# Designing a minibinder against a But2 domain protein

The target is the ubiquitin 3 binding protein But2 C-terminal domain-containing protein from Xylariomycetidae.

Target sequence: MHGQAILATALPLVSYAIARPLESRDASTDITITKLSATFPSSGPYGDPEVDSFVTISVTYPDPAAADSATLSTTCTVSWPSGTDPAPTEWTDCVDPTLSFRLPTDGWTSTGNFQVELWETLTSDGAGLDAAHLLRMNPSDPSSADSLLWCQTYGKFTATQCTLSGPYGQTPRTVTISATEGSARPN

Starting binder sequence: MAEIVKLLKKYRPEAFEKYKKLAKKAKNADEFEDFLWDNYNVAIPNLGGEMDEMIKEVLEEVKQ

Structure prediction before any mutation:
């Protein structure tokens, strides 16, 4: 069944698996990362232990109250003190707490290669949308469209800083994730 | 191999020329690194390795 005055006349509830406009809400399940800013302290003798590590993302996500494909925006941050290894994997509320964000443990390889995961709560029963995506810099071909991160340092004691872009920030990237419905936020 | 030099030549050719000049003046990799940090505020790509790999590639390019 469709959740909007959709003129959903036309959408047979054929199978629940029909990959068509979603009729109960008749809304996209896309969660899009539109920007990323990350900072990681440098390792080794030139590291700066006074700089916190963080990953901040800007996201757009489906408006659960809307009858169409309307979206909302928020920002999400995971932050931790330098020298804490590995990165924390707990869920953190975004500025809009219907979204939460984490860096899942099984997705972390390095500061230039890690998974992000977003959850949007859609119902009072706790059901929602789960969106995960690998973000990496492709060291063999950082100009490639599949090289989503660009990471660099500016100075001897400066942390590594990453953005969602091609080389030197000259090609901004966005990442659209077709989220998976879930009955509860993953553990 | 010369992945960082390739990127510098393509995207930051002016920076690459400055790096080459510093590399030619440096006695070794450590001094080149000091010149980079002390004389220029330049972005150094972190292609999954340490900054030492960037320094090594630039030095190899200038045939030191």
């Amino acid at each position: 069944m469709h959740g909007q005055a959709i003129l959903a006349t036309a959408l047979p509830l054929v199978s629940y698996a029909i990959a068509r406009p979603l009729e109960s809400r008749d809304a996209s399940t896309d969660i899009t990362i539109t920007k990323l800013s990350a900072t990681f302290p440098s390792s080794g003798p030139y590291g700066d232990p006074e700089v916190d590590s963080f990953v901040t993302i800007s996201v757009t996500y489906p408006d659960p109250a809307a009858a169409d494909s309307a979206t909302l925006s928020t920002t999400c941050t995971v932050s931790w003190p330098s020298g804490t290894d590995p990165a924390p994997t707990e869920w953190t509320d975004c500025v809009d707490p219907t979204l939460s964000f984490r860096l899942p443990t099984d997705g972390w390889t390095s500061t230039g290669n890690f998974q992000v995961e977003l959850w949007e709560t859609l119902t009072s029963d706790g059901a929602g949308l789960d969106a995960a995506h690998l973000l990496r810099m492709n060291p063999s071909d950082p100009s490639s469209a599949d090289s989503l991160l660009w990471c660099q340092t500016y100075g001897k004691f400066t942390a590594t800083q990453c953005t969602l872009s091609g080389p030197y920030g000259q090609t901004p990237r966005t990442v659209t994730i077709s989220a998976t419905e879930g009955s509860a936020r993953p553990n | 191999m010369a992945e960082i030099v390739k990127l510098l030549k393509k995207y930051r050719p002016e920076a690459f020329e400055k790096y080459k000049k510093l590399a030619k003046k440096a006695k070794n990799a450590d001094e080149f690194e000091d010149f980079l940090w002390d004389n220029y505020n330049v972005a150094i790509p972190n292609l999954g390795g340490e900054m030492d790999e960037m320094i090594k590639e630039v030095l190899e390019e200038v045939k030191q």

None of these binders was made or tested, so structures and outcomes alike are computed predictions.

## The binder's central loop

Problem: What do the loop changes Arg12Trp, Asn41Tyr and Leu47Gln do to the starting design?

Solution: The variant scores below the start, which remains the reference, meaning the best design so far. Neither binder can be placed reliably on the target, so there are no contacts to explain the difference.

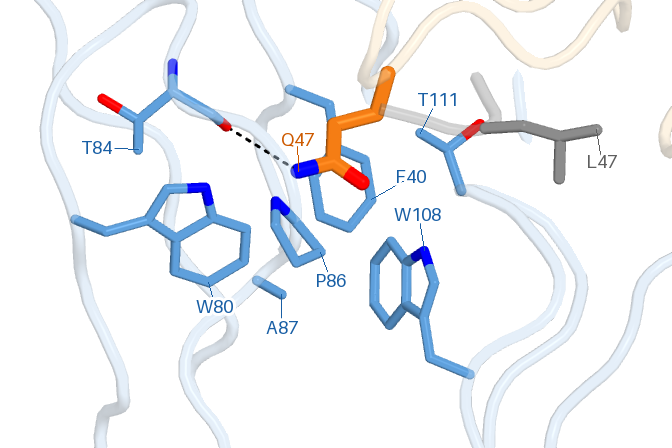
Leu47Gln near target Phe40, Trp80 and Trp108, with the old binder laid onto the new pose, the old side chain gray, the new one orange and target residues blue. These views use one predicted model apiece and draw its polar contacts as dashes; some don't hold up in repeat predictions, and the text doesn't count them.

Problem: How does the binder fare with Ala43Glu in the loop and Glu53Gln in helix 4?

Solution: This step is predicted to strengthen binding, and both changes are kept. A credible pose emerges, with Glu43 resting against target Tyr154, while Gln53 makes no lasting contact. The longer side chain at 43 may offer the aromatic ring more surface than alanine does, but the two changes are not tested separately.

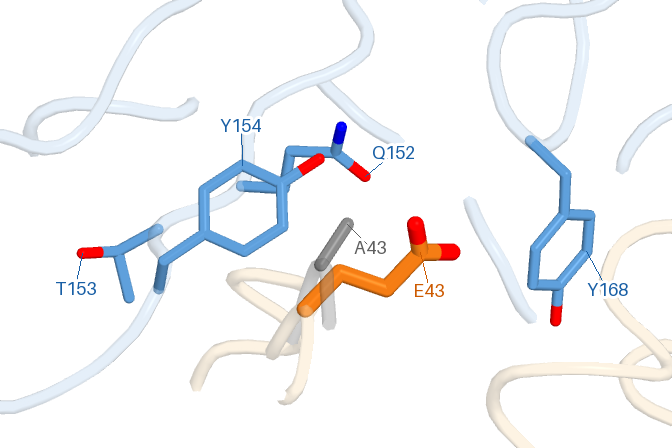
Ala43Glu beside target Gln152, Thr153, Tyr154 and Tyr168.

Problem: What happens when Tyr40Pro and Glu43Pro put two prolines into the loop?

Solution: The design scores far above the reference and replaces it. Tyr40 lies against target Phe157 and Thr158, whereas Pro40 only grazes target Tyr154, and Pro43 takes over glutamate's packing on that ring. Elsewhere, binder Arg12 gains a hydrogen bond to target Gln152 and contact with Gln170, and binder Trp37 reaches target Ser43. Proline restricts the backbone, so the pair may hold the loop in a shape that fits the target.

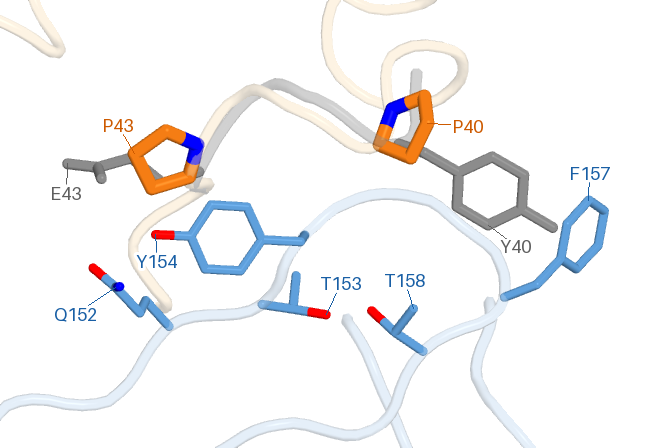
Glu43Pro and Tyr40Pro with target Tyr154, Phe157 and Thr158.

Problem: What follows from Leu47Phe in the loop together with Glu50Lys in helix 4?

Solution: The pair is predicted to diminish binding and is dropped. Position 47 trades leucine's contact with target Pro139 for phenylalanine's with Trp150. Glu50 hydrogen-bonds to target Ser140, while Lys50 leans on Pro139 and bonds to its backbone. Contacts around the binder's first helix also rearrange: Leu7 leaves target Tyr168, and Arg12 loses its bond to target Gln152. Either change could be responsible.

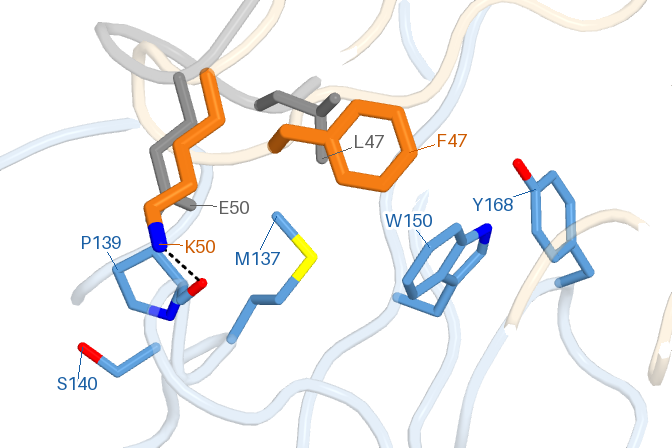
Leu47Phe and Glu50Lys near target Pro139, Ser140 and Trp150.

Problem: And if Leu47Phe comes with Asn46Asp and Met51Phe?

Solution: Together they are predicted to boost binding, and all three enter the reference. Where Leu47 meets only target Pro139, Phe47 nestles among Met137, Pro139, Trp150 and Tyr168, a largely nonpolar patch suited to an aromatic ring. Asp46 keeps asparagine's hydrogen bond to target Thr111 and its backbone pairing with Cys151, and adds contact with Thr160. Position 51, in helix 4, has no stable target contact before or after. Fuller packing at 47 is a plausible contributor, though the previous step shows that phenylalanine does not guarantee a gain.

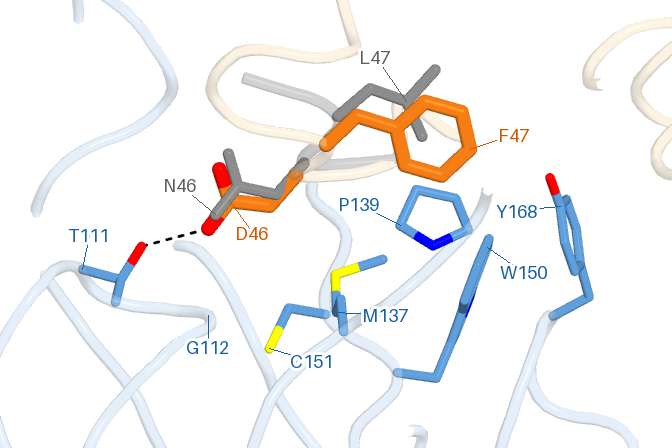
Asn46Asp and Leu47Phe among target Thr111, Met137, Pro139, Trp150, Cys151 and Tyr168.

## The first helix and the flanks of the central loop

Problem: What is the effect of Leu8Glu in helix 1 plus Asn39Arg in the loop?

Solution: This variant scores far below the reference, which stands. Leu8's nonpolar contact with target Tyr168 becomes a hydrogen bond from Glu8, and binder Leu7 slips off the same ring. Binder Tyr11 also loses its backbone hydrogen bond to target Gln170. Position 39 only skims the target with either side chain, which suggests that the cost lies in disturbing the hydrophobic cover of Tyr168.

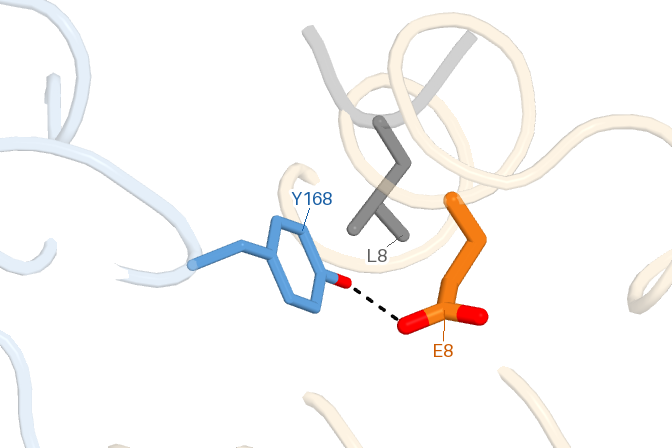
Leu8Glu next to target Tyr168.

Problem: How do Tyr11Phe, Arg12Glu and Asp38Glu compare with the reference?

Solution: They are predicted to weaken binding greatly, and none is kept. In helix 1, Phe11 stays on target Tyr168 and meets Pro167, but gives up tyrosine's contacts with Gln170. Just past that helix, Arg12 lies against target Trp150 and Tyr168 and hydrogen-bonds to Gln152 and the Tyr168 backbone. Glu12, shorter and unable to donate those bonds, retains only the Tyr168 packing. In helix 3, Glu38 preserves the salt bridge to target Lys156, so positions 11 and 12 are the likelier causes.

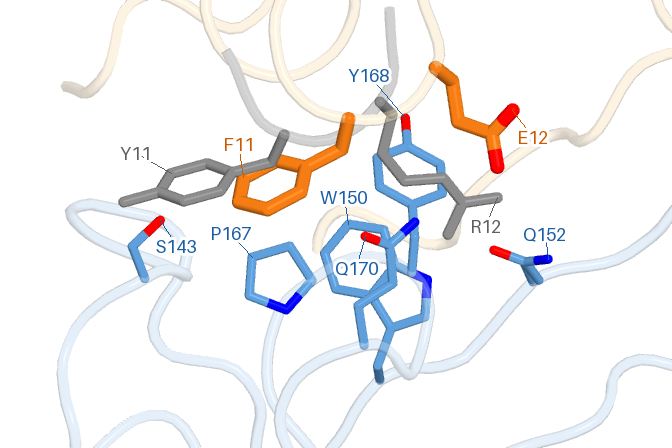
Tyr11Phe and Arg12Glu with target Trp150, Gln152, Tyr168 and Gln170.

Problem: Where does the design land with Ile44Leu in the loop and Glu50Lys?

Solution: It scores far below the reference and is set aside. The local contacts do little to explain this: Leu44 keeps the backbone pairing with target Thr153, and Lys50 still bonds to target Ser140, although it leaves Pro139. Binder Asp46 does lose its hydrogen bond to target Thr111, so the loop may sit less well.

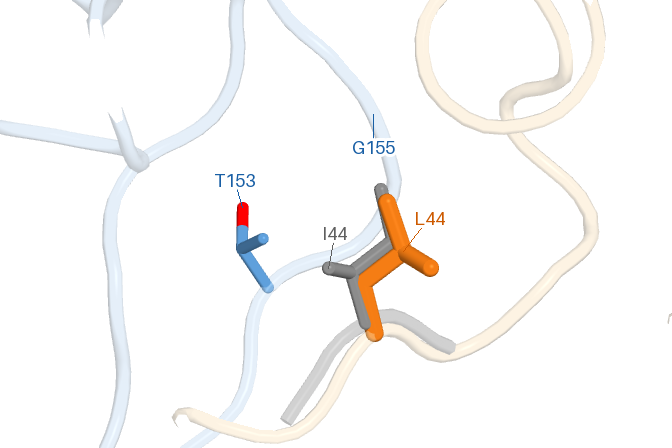
Ile44Leu beside target Thr153 and Gly155.

Problem: What comes of changing helix 1 with Glu3Asp and Leu8Lys?

Solution: The step is predicted to diminish binding sharply, so the reference holds. Asp3 loses a faint contact with target Ser140, and Lys8 abandons leucine's place on target Tyr168. The pose shifts, and binder Leu7 and Tyr11 come off that ring too. Variants with either charge at position 8 have now fared poorly, consistent with a preference for a nonpolar side chain, though each carries a second change.

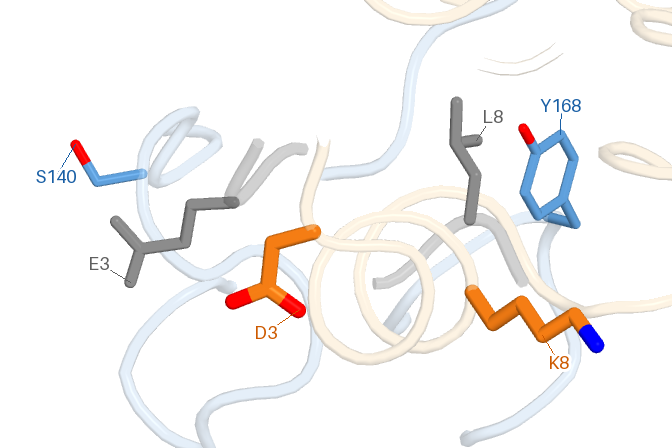
Leu8Lys and Glu3Asp with target Ser140 and Tyr168.

Problem: How does the interface respond to Pro40Glu and Glu50Asn?

Solution: The result scores far below the reference, and both changes are discarded. Position 40 merely brushes target Tyr154 either way. The shorter Asn50 loses the bond to target Ser140 and hardly reaches Pro139. Binder Glu3 now sits near the like charge of target Asp141, and binder Arg12 parts from target Trp150 and Gln152. A looser loop and the lost bond at 50 could both contribute.

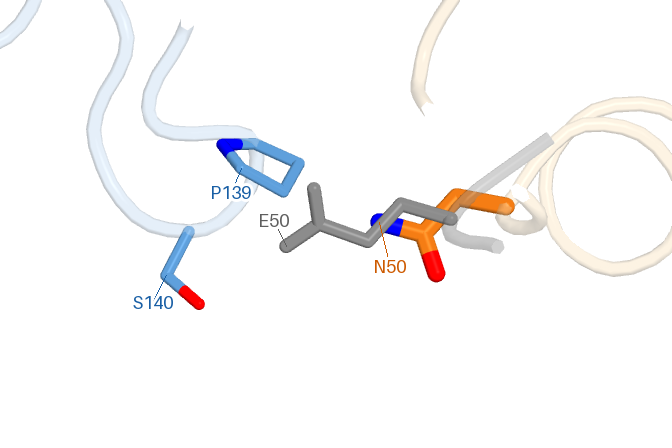
Glu50Asn near target Pro139 and Ser140.

Problem: What about Glu3Ile in helix 1 with Gly49Asp in the loop?

Solution: These changes are predicted to strengthen binding and are carried forward. Direct contacts do not show why: Ile3, like Glu3, only grazes target Ser140, and position 49 has no consistent partner. Binder Leu7 gains contact with target Ser140 and binder Tyr11 with target Pro167, while the bond from binder Arg12 to target Gln152 disappears. Removing a negative charge near target Asp141 may help.

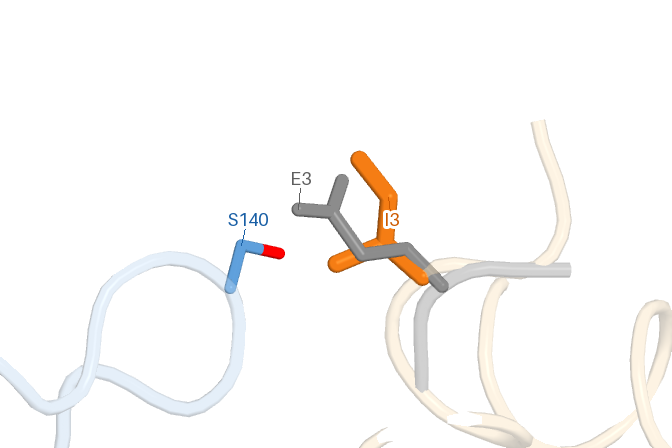
Glu3Ile beside target Ser140.

## Helix 3, helix 1 and the loop around position 46

Problem: What do Trp37Gln and Asp38Glu do in helix 3?

Solution: They are predicted to weaken binding severely and are not adopted. The variant has no reliable pose. In the reference, Trp37 spreads across target Ser43, Gly44, Pro45, Tyr46, Thr153, Gly155 and Lys156, and Asp38 forms a salt bridge with that lysine. Glutamine cannot match the broad indole surface. Since an earlier variant with Glu38 keeps both a pose and the bridge, losing tryptophan is the more probable cause.

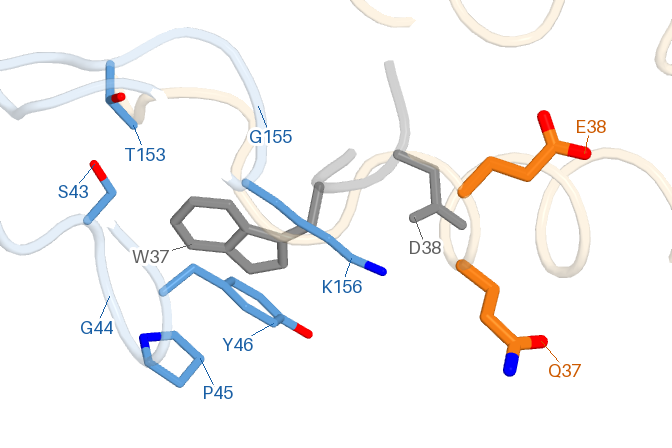
Trp37Gln and Asp38Glu, laid onto the earlier design's pose, near target Ser43, Pro45, Tyr46 and Lys156.

Problem: How do the helix 1 changes Ile4Trp and Tyr11Leu turn out?

Solution: The variant scores below the reference and is left behind. Ile4 makes only glancing contacts, while Trp4 settles against target Met137, Pro142 and Trp150. Leu11, however, lacks tyrosine's packing on target Tyr168 and its backbone hydrogen bond to Gln170, and binder Arg12 loses its bond to the target Tyr168 backbone. The added bulk at 4 apparently does not offset these losses.

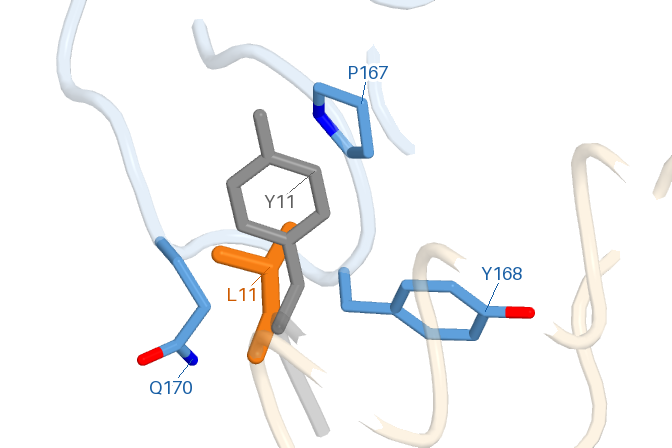
Tyr11Leu with target Pro167, Tyr168 and Gln170, the old binder laid onto the new pose.

Problem: What happens with Tyr11Asp and Asn39His?

Solution: This pair is predicted to diminish binding greatly, leaving the reference in place. Asp11 still touches target Gln170 but loses the hydrogen bond to it, along with the packing on Pro167 and Tyr168. His39, like asparagine, stays at the fringe near target Gly155. A small charged side chain seems a poor substitute for tyrosine against these rings.

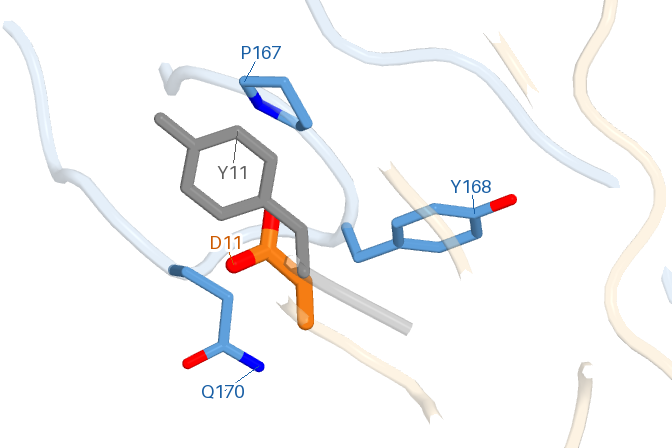
Tyr11Asp with target Pro167, Tyr168 and Gln170, the old binder laid onto the new pose.

Problem: What is the combined effect of Ile4Leu, Asp46Glu and Glu50Tyr?

Solution: Predicted binding is about unchanged, and the reference is retained. Leu4 makes firmer contact with target Pro139. Glu46 reproduces aspartate's bonds to target Thr111 and Cys151, and Tyr50 keeps glutamate's packing on target Pro139 and its bond to Ser140. These positions appear to tolerate other side chains that preserve the same interactions.

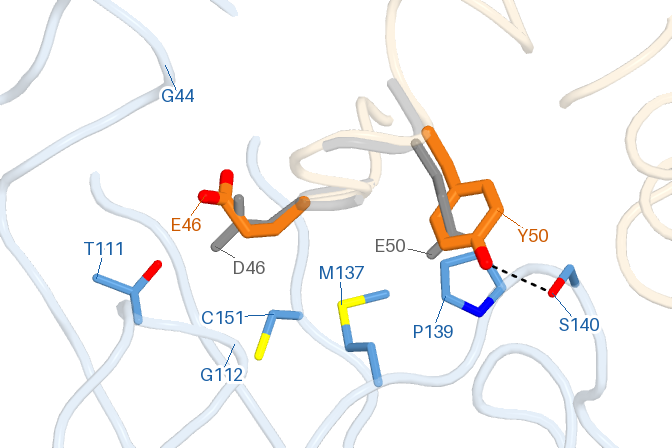
Asp46Glu and Glu50Tyr among target Thr111, Pro139, Ser140 and Cys151.

Problem: How does the loop take Pro43Arg and Asp46Val?

Solution: The design scores far below the reference and is not kept. It can no longer be positioned with confidence. In the reference, Pro43 rests on target Tyr154 and Asp46 bonds to target Thr111 and Cys151. Arginine removes proline's backbone restraint, and valine's side chain cannot hydrogen-bond, so either might unseat the loop.

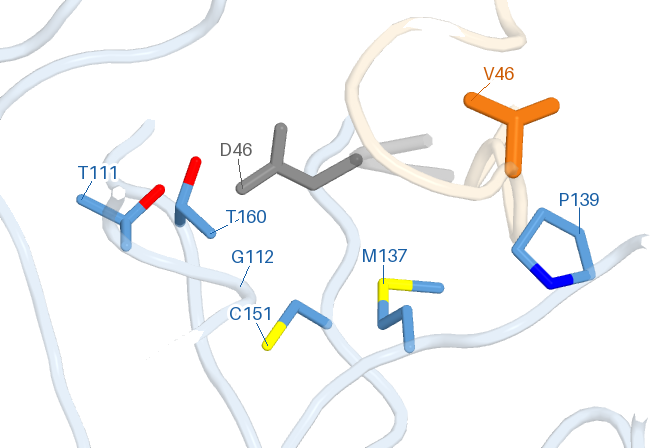
Asp46Val, laid onto the earlier design's pose, near target Thr111, Cys151 and Thr160.

## The whole interface

The best design scores far above the start and has a confidently predicted interface. It carries Glu3Ile, Tyr40Pro, Ala43Pro, Asn46Asp, Leu47Phe, Gly49Asp, Met51Phe and Glu53Gln.

Final binder sequence: MAIIVKLLKKYRPEAFEKYKKLAKKAKNADEFEDFLWDNPNVPIPDFGDEFDQMIKEVLEEVKQ

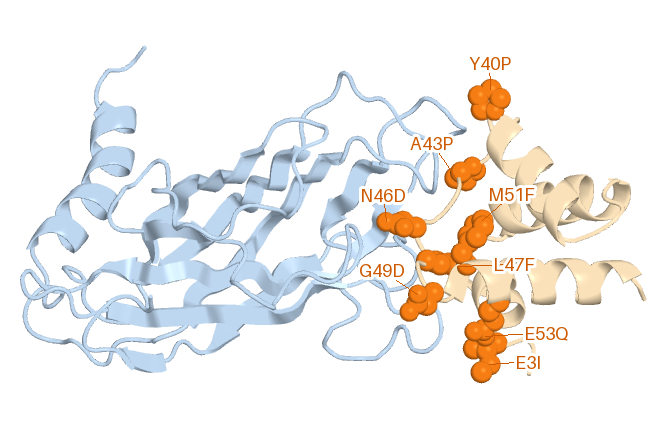
The final complex, with the target pale blue, the binder pale orange and side chains that differ from the start as orange spheres.

Every step combines changes, so preferences at single positions are inferences. In the binder's helix 3, the predictions favor a large aromatic, Trp37, against the target loops around Pro45 and Gly155, with an acidic residue at 38 facing target Lys156.

In the central loop, they favor prolines at 40 and 43, the latter on target Tyr154, and backbone pairing from positions 44 and 46 to target Thr153 and Cys151. Position 46 suits a polar side chain that bonds to target Thr111, and Phe47 fits the nonpolar patch around target Trp150. Position 50 should both cover target Pro139 and bond to Ser140, as glutamate and tyrosine do.

Around target Tyr168, they favor nonpolar Leu7 and Leu8, aromatic Tyr11 and the long hydrogen-bond donor Arg12 on the binder. They argue against charges at 8 or 11, an acid at 12, lysine or asparagine at 50, and giving up the tryptophan at 37, the loop prolines or the polar group at 46.